The target is the bleomycin resistance protein from Pseudomonadota.

Target sequence: MHLARAIPIIRIFSEQKAREFYVDFLGFTVEWEHRFDENFPLYAQVRRSDLILHLSEHHGDATPGSTIFVPMHDIDALHAELQRKDYKYGKPGVETLPWGRVLETVDPFGNRIRFCESPKGE

Starting nanobody, numbered sequentially along the chain: EVQLVESGGGLVQPGRSLTLSCAASGSVSSFNPAGWYRQAPGKQRELVAAILRGDTYYADSVKGRFTISRDNAKNSIYLQMNSLRPEDTALYYCARVRRGEGLEYYWGQGTQVTVSS

Folding the sequences together gives this model.
């Protein structure tokens, strides 16, 4: 039996605000979108590098206020990228903790992504 | 691969009812999400009803008249169609939607519903 990578399902409430955060700010690309009809809730797949997320406006798909932990390399490069962008909500910094350097983002709906670069030698 | 087989179509008079069934062959565990679509001659295929978990969705043109349901034990979904109208005449398809790393539809071959006096 082989378990593949997880695809977190993130509860969103606005397509426009989700695009501003995930696409324009965090640099994700939308790979596909699905609606049962044009006025029905959106379900979308977004990707950046090896990270895939599903964004869902469906009531039962996910609880808002979720947190995911994302191991990564080159966290200073990500931090610099985000500092250069014109995102009107707060921009995160990098915090040094015993298990690594952490950059935490919060989307407009209260969902968080904790990007973490492990100490060297891990 | 899952094959979807619709049944229950036919010719009926306006105001009557029909129940459409869609059974999945193979070992696929659920219709989640899944739905019924229809295509009238010369028109685009359109959503009629969809089901995701326990939530149901309906096109405005059928709301209050049609009911989608799912029976996981029989690996089937159903469309109860009441108060049928001539504009409901179409080829009705069931579909299962896979929202994994790719977006994929699995379609049945369709069952004809004709509403005429």

Every structure and effect described here comes from comparing computed models of the complex, not from measurement.

The first variant changes binder Leu103 to Ser in CDR3, where the leucine rests against the target's Trp32 and His34. For this binder, the change is predicted to hinder binding severely. No reliable bound arrangement emerges, probably because a small polar serine cannot cover two aromatic rings as leucine does.

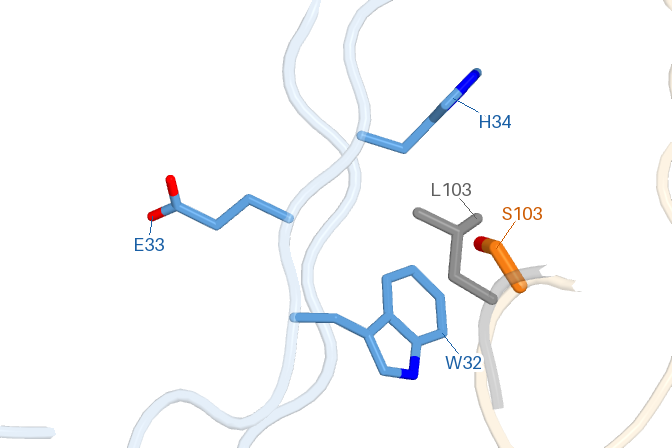
Leu103 to Ser, overlaid on the parent's pose, with the old side chain gray, the new one orange and target Trp32, Glu33 and His34 blue. The close-ups each come from a single predicted structure, whose polar contacts are dashed; only those that persist from model to model count as bonds in the text.

Arg99 to Lys alters a CDR3 residue that lies against target Trp32, His34 and Tyr43, hydrogen-bonds to His58 and forms a salt bridge with Asp61. In a word, predicted binding is worse. The variant cannot be placed with confidence. Lysine keeps the charge, which suggests that arginine's flat, hydrogen-bonding end is what suits this aromatic site.

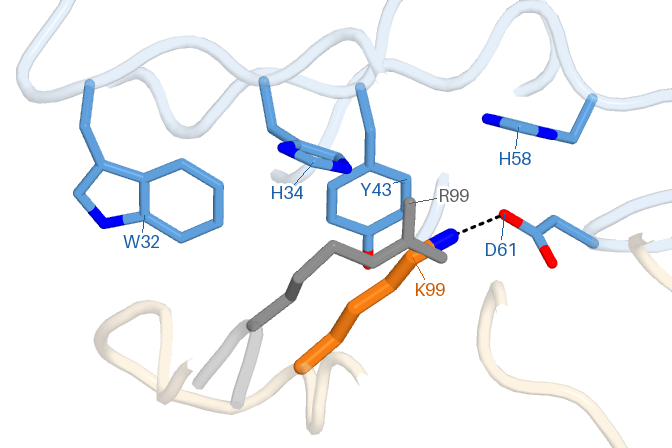
Arg99 to Lys among target Trp32, His34, Tyr43, His58 and Asp61.

Gly100 to Ile adds a branched side chain where the CDR3 backbone hydrogen-bonds to target His54. Predicted binding moves sharply downward, and no convincing complex forms. The loop may lack room here, or need a backbone shape that glycine adopts more easily.

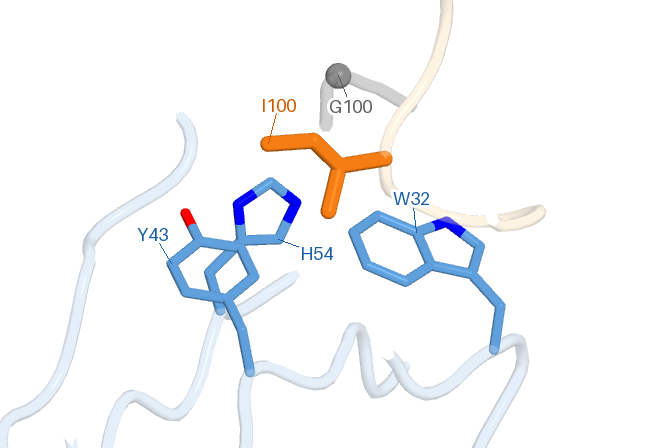
Gly100 to Ile, overlaid on the parent's pose, near target Trp32, Tyr43 and His54.

In CDR2, Arg53 to Asn replaces a residue that forms a salt bridge with target Asp61. The change helps predicted binding, and this variant becomes the parent sequence. Asn53 touches target Gly60 and hydrogen-bonds to Asp61, although binder Arg99 loses its hydrogen bond to target His58. A compact polar residue may fit this target loop better than a long charged one.

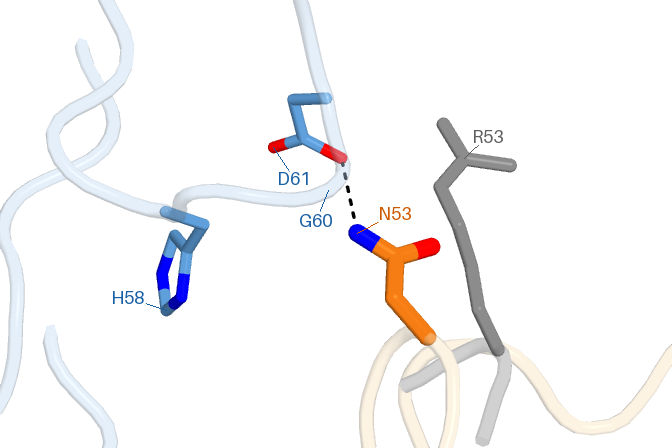
Arg53 to Asn beside target His58, Gly60 and Asp61.

Asp55 to Glu lengthens a CDR2 side chain that hydrogen-bonds to target His59. As a result, predicted affinity roughly holds, and the parent sequence keeps aspartate. Glutamate leans against His59 instead of hydrogen-bonding to it, apparently an even trade.

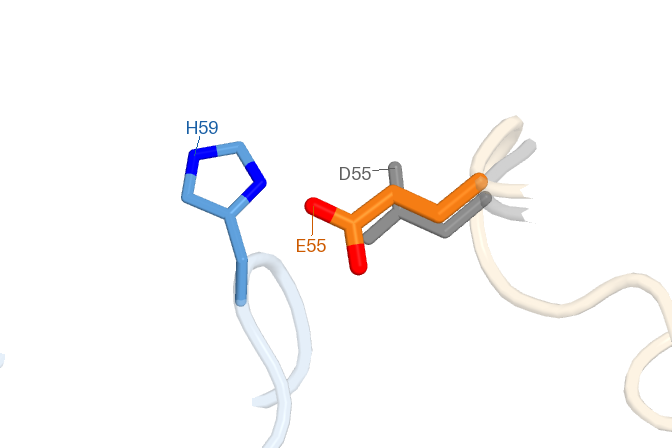
Asp55 to Glu beside target His59.

The next variant combines Pro33 to Leu, Ala34 to Val, Asp55 to Phe and Val97 to Pro. In CDR1, Pro33 contacts target Phe36 and Ala34 grazes it, while binder Asp55 bonds to target His59 and Val97, in CDR3, meets target His34. For this binder, the set greatly hinders modelled binding. No dependable pose results. Crowding around Phe36 or a distorted CDR3 is plausible, but no single change can be blamed.

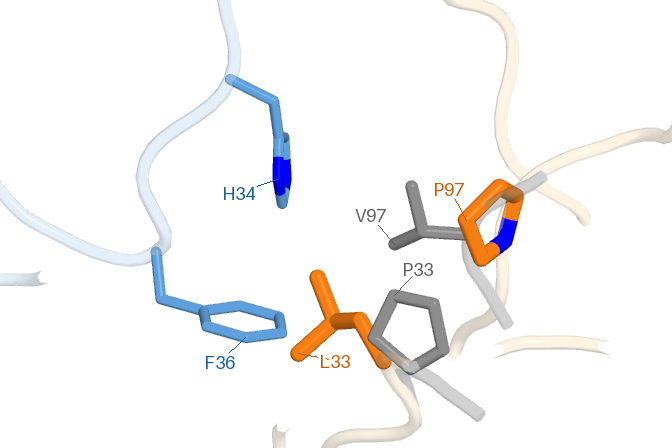
Pro33 to Leu and Val97 to Pro, overlaid on the parent's pose, with target His34 and Phe36.

Asp55 to Asn, Glu101 to Gln, Gly102 to Ile and Leu103 to Asp come together. Glu101, in CDR3, pairs with target Arg5, touches Ile7 and Ile52, and makes backbone hydrogen bonds to Trp32 and Gln45. The other three lie by target His59, Trp32 and His34. The predicted verdict is far worse, with no trustworthy pose. Placing a charge against the aromatic rings may contribute, though the effects cannot be separated.

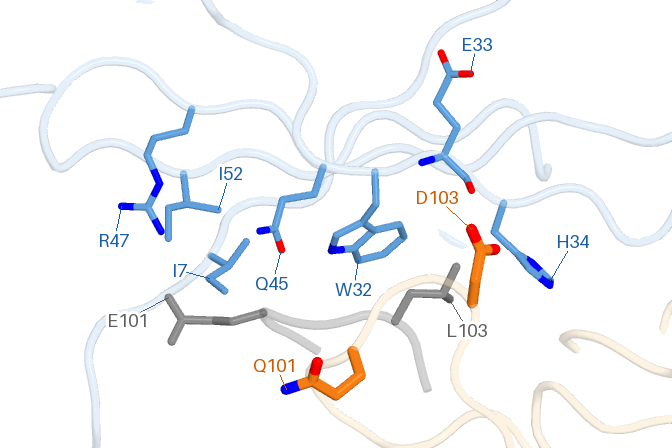
Glu101 to Gln and Leu103 to Asp, overlaid on the parent's pose, near target Ile7, Trp32, His34 and Gln45.

Another variant joins Pro33 to Ser, Leu52 to Lys, Glu101 to Leu and Gly102 to Ile. Binder Pro33 and Leu52 both contact target Phe36, with Leu52 also reaching His58, while Glu101 pairs with target Arg5 and Gly102 skims Trp32. The direction of predicted binding is steeply downward. The binder's placement becomes uncertain, perhaps because the nonpolar surroundings of Phe36 and the CDR3 loop are disturbed at once.

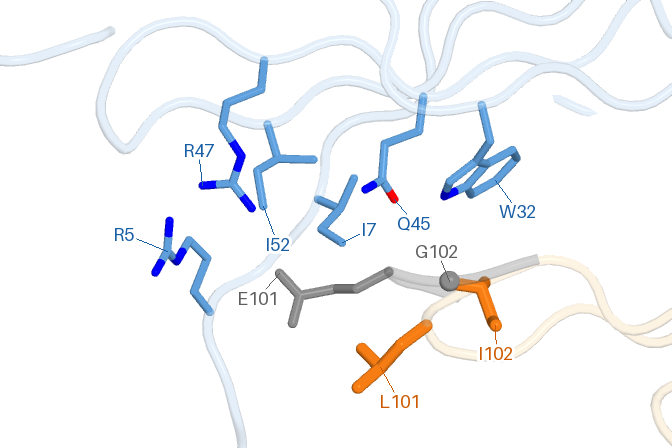
Glu101 to Leu and Gly102 to Ile near target Arg5, Ile7, Trp32 and Gln45.

Glu101 to Asp shortens the side chain that reaches target Arg5, Ile7 and Ile52. The change hurts predicted binding. Asp101 retains only the backbone hydrogen bond to target Gln45. Elsewhere, binder Leu52 and Tyr57 leave target Phe36, and Arg99 loses its salt bridge. With the charge unchanged, reach seems to matter.

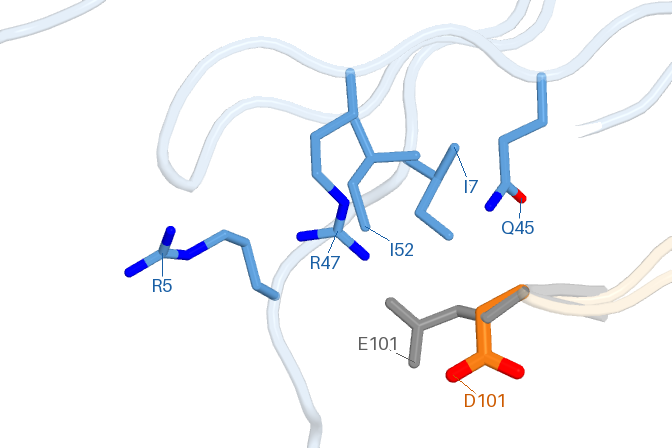
Glu101 to Asp with target Arg5, Ile7, Gln45 and Ile52.

Leu103 to Pro puts a ring in place of the side chain covering target Trp32 and His34. As a result, computed affinity decreases. Proline still touches both, and binder Asp55 settles against target His59, but Glu101 loses its links to target Arg5, Ile7 and Gln45. Proline's constrained backbone probably shifts the neighboring part of the loop.

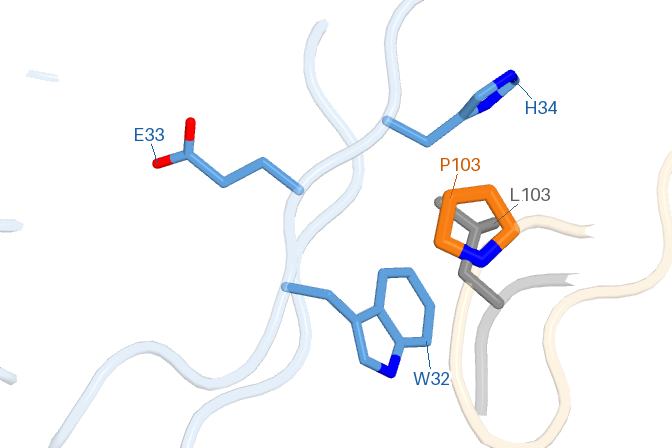
Leu103 to Pro beside target Trp32, Glu33 and His34.

Tyr105 to Asn removes a CDR3 ring that both lies against target His34 and hydrogen-bonds to it. For this binder, the change is expected to hinder binding greatly. Asn105 finds no stable partner, and other contacts rearrange: binder Val97 moves from target His34 to Phe36, and Arg99 from Trp32 to His34. The tyrosine may help hold CDR3 in register on this target strand.

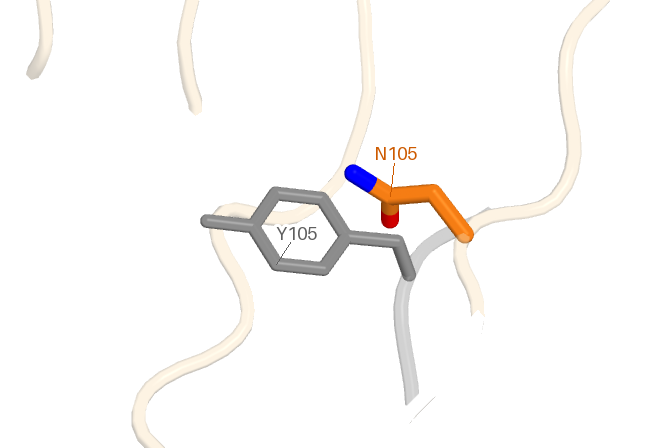
Tyr105 to Asn, with the parent overlaid on the new pose and no target residue near enough to draw.

Asn53 to Leu, Tyr57 to Ile, Arg99 to Ser and Gly102 to Pro are made together. Tyr57, in CDR2, contacts target Phe36, Phe40 and Pro41 and hydrogen-bonds to His58. Binder Asn53 and Arg99 both engage target Asp61, and Arg99 meets Tyr43 and Trp32, which Gly102 brushes. In short, predicted binding is much worse. No credible complex emerges, possibly because several aromatic and polar contacts are disrupted together.

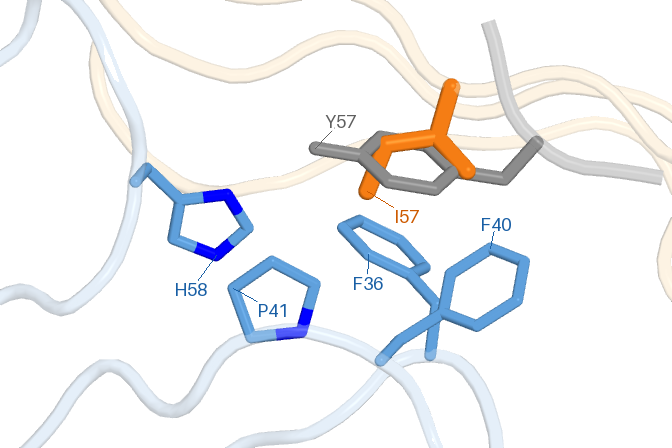
Tyr57 to Ile with target Phe36, Phe40, Pro41 and His58.

Gly102 to Thr adds a side chain where CDR3 only grazes target Trp32. Predicted binding shows no clear movement, and glycine stays. Threonine remains at the margin. Binder Gly100 gains a backbone hydrogen bond to target Trp32 while Glu101 loses target Arg5 and Ile7, shifts that may cancel.

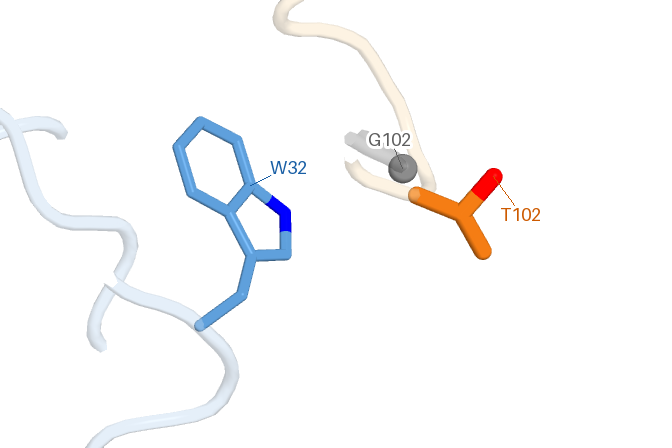
Gly102 to Thr beside target Trp32.

Asp55 to Arg reverses the charge of the residue hydrogen-bonded to target His59. The change hurts modelled binding. Arginine rests against His59, as glutamate does without penalty, so its positive charge or greater bulk is the likelier cause.

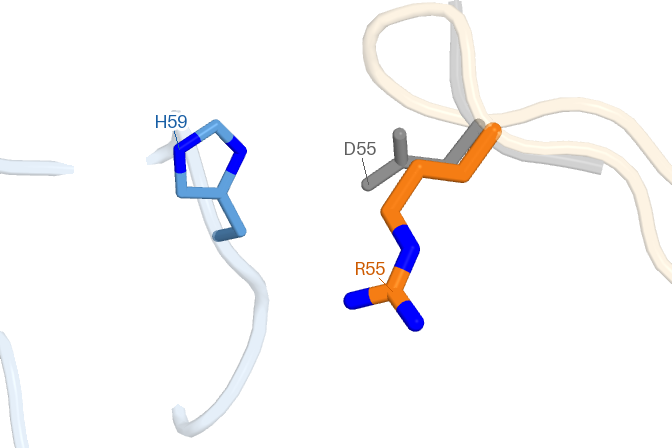
Asp55 to Arg beside target His59.

Asn53 to Ser trims the residue that touches target Gly60 and bonds to Asp61. Expected affinity holds about level, and asparagine is retained. Serine only brushes that loop, and binder Arg99 loses its salt bridge while two binder residues, Leu52 and Tyr57, leave target Phe36. New hydrogen bonds, from binder Asp55 to target His58 and from Arg99 to target His34, may compensate.

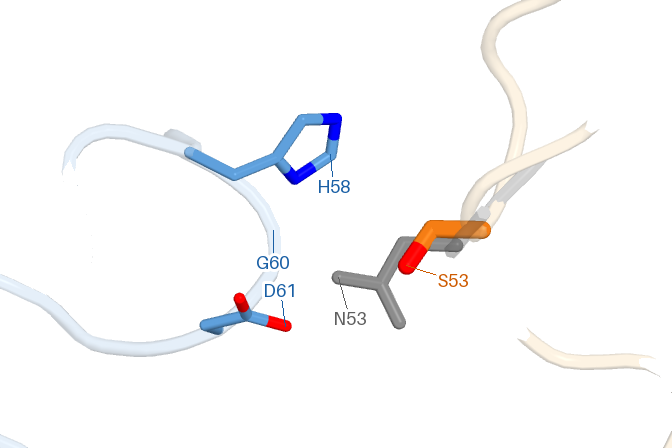
Asn53 to Ser near target His58, Gly60 and Asp61.

Phe31 to Lys, Leu52 to Val, Asp55 to Glu and Gly102 to Glu form the next variant. Phe31, in CDR1, has no lasting contact, while Leu52 meets target Phe36 and His58, Asp55 bonds to His59, and Gly102 skims Trp32. For this binder, the combination helps predicted binding, and all four changes enter the parent sequence. Val52 keeps leucine's partners, Glu55 leans on His59, and Lys31 and Glu102 remain peripheral. Binder Val97 gains target Phe36 as Tyr57 leaves it, and Arg99 trades its salt bridge for hydrogen bonds to target His34 and His58. The gain may reflect this resettling, but cannot be assigned to one change.

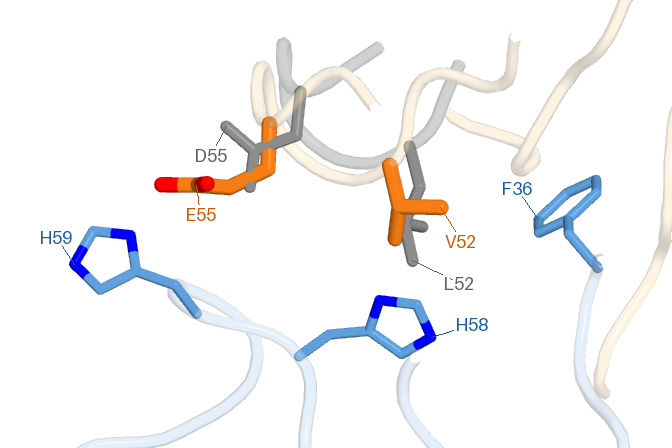
Leu52 to Val and Asp55 to Glu with target Phe36, His58 and His59.

Glu101 to Lys reverses the charge of a residue that now touches target Ile7 and makes backbone hydrogen bonds to Trp32 and Gln45. Predicted binding goes downward. The backbone bonds survive, but the Ile7 contact is lost, and a positive charge probably sits poorly near target Arg5.

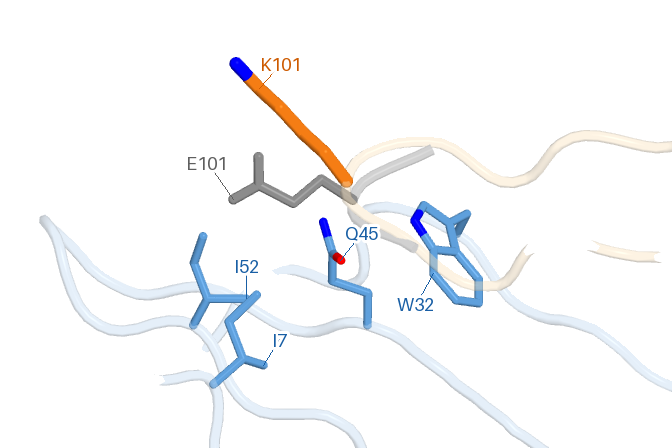
Glu101 to Lys with target Ile7, Trp32, Gln45 and Ile52.

Arg99 to Tyr replaces a residue that now lies against target Trp32, Tyr43 and His58 and hydrogen-bonds to His34 and His58. The change helps predicted binding and is kept. Tyr99 nestles among target Trp32, His34 and Tyr43, still bonding to His34. Binder Tyr37, in the framework, gains contact with target Phe36 and a hydrogen bond to its backbone, while Gly100 regains its bond to target His54. A flat, hydrogen-bonding group appears to matter more here than charge.

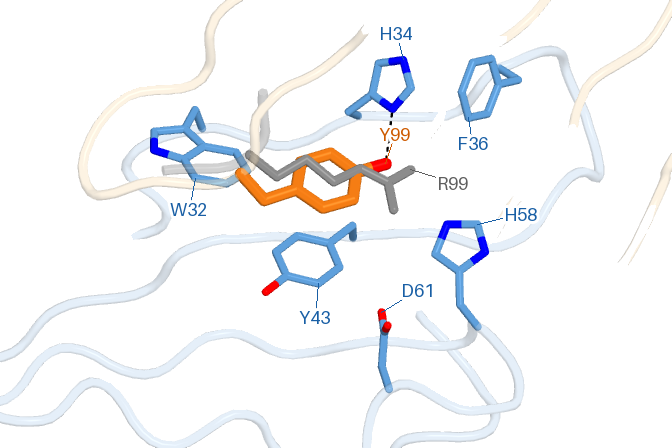
Arg99 to Tyr among target Trp32, His34, Phe36, Tyr43 and His58.

This last variant is the best overall, carrying Phe31 to Lys, Leu52 to Val, Arg53 to Asn, Asp55 to Glu, Arg99 to Tyr and Gly102 to Glu. It is predicted to bind far better than the starting nanobody, with moderate confidence in the modelled interface.

Final sequence: EVQLVESGGGLVQPGRSLTLSCAASGSVSSKNPAGWYRQAPGKQRELVAAIVNGETYYADSVKGRFTISRDNAKNSIYLQMNSLRPEDTALYYCARVRYGEELEYYWGQGTQVTVSS

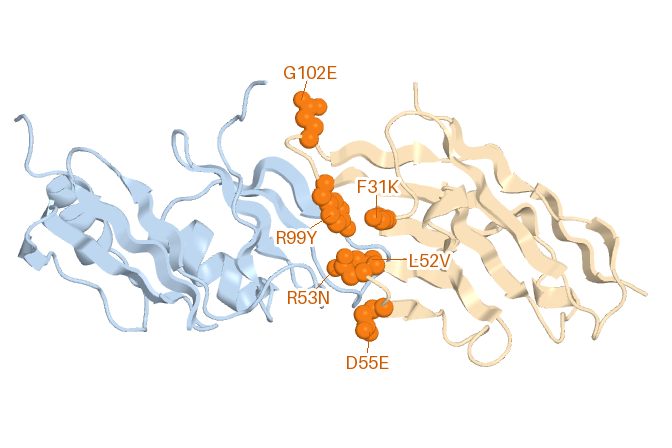
The final complex, with the target pale blue, the binder pale orange and side chains that differ from the start as orange spheres.

The predictions favor a binder that covers this target's aromatic residues. Target Phe36 is surrounded by binder Pro33, Tyr37, Leu47, Ala50, Val52 and Val97, a largely nonpolar set, with Tyr57 on neighboring target Phe40 and Pro41. Target Trp32, His34 and Tyr43 are best served by tyrosines at binder positions 99 and 105 and leucine at 103. Between these, the models prefer glycine at 100 and glutamate at 101, both making backbone hydrogen bonds. Along the target loop from His58 to Asp61, they favor a small polar residue at binder position 53 and an acidic one at 55.

Binder position 102 appears more forgiving, accepting threonine and, alongside other changes, glutamate. The predictions disfavor bulk at 100, lysine at 99, a shortened or positive side chain at 101, arginine at 55, proline at 103, and small polar replacements at 103 or 105.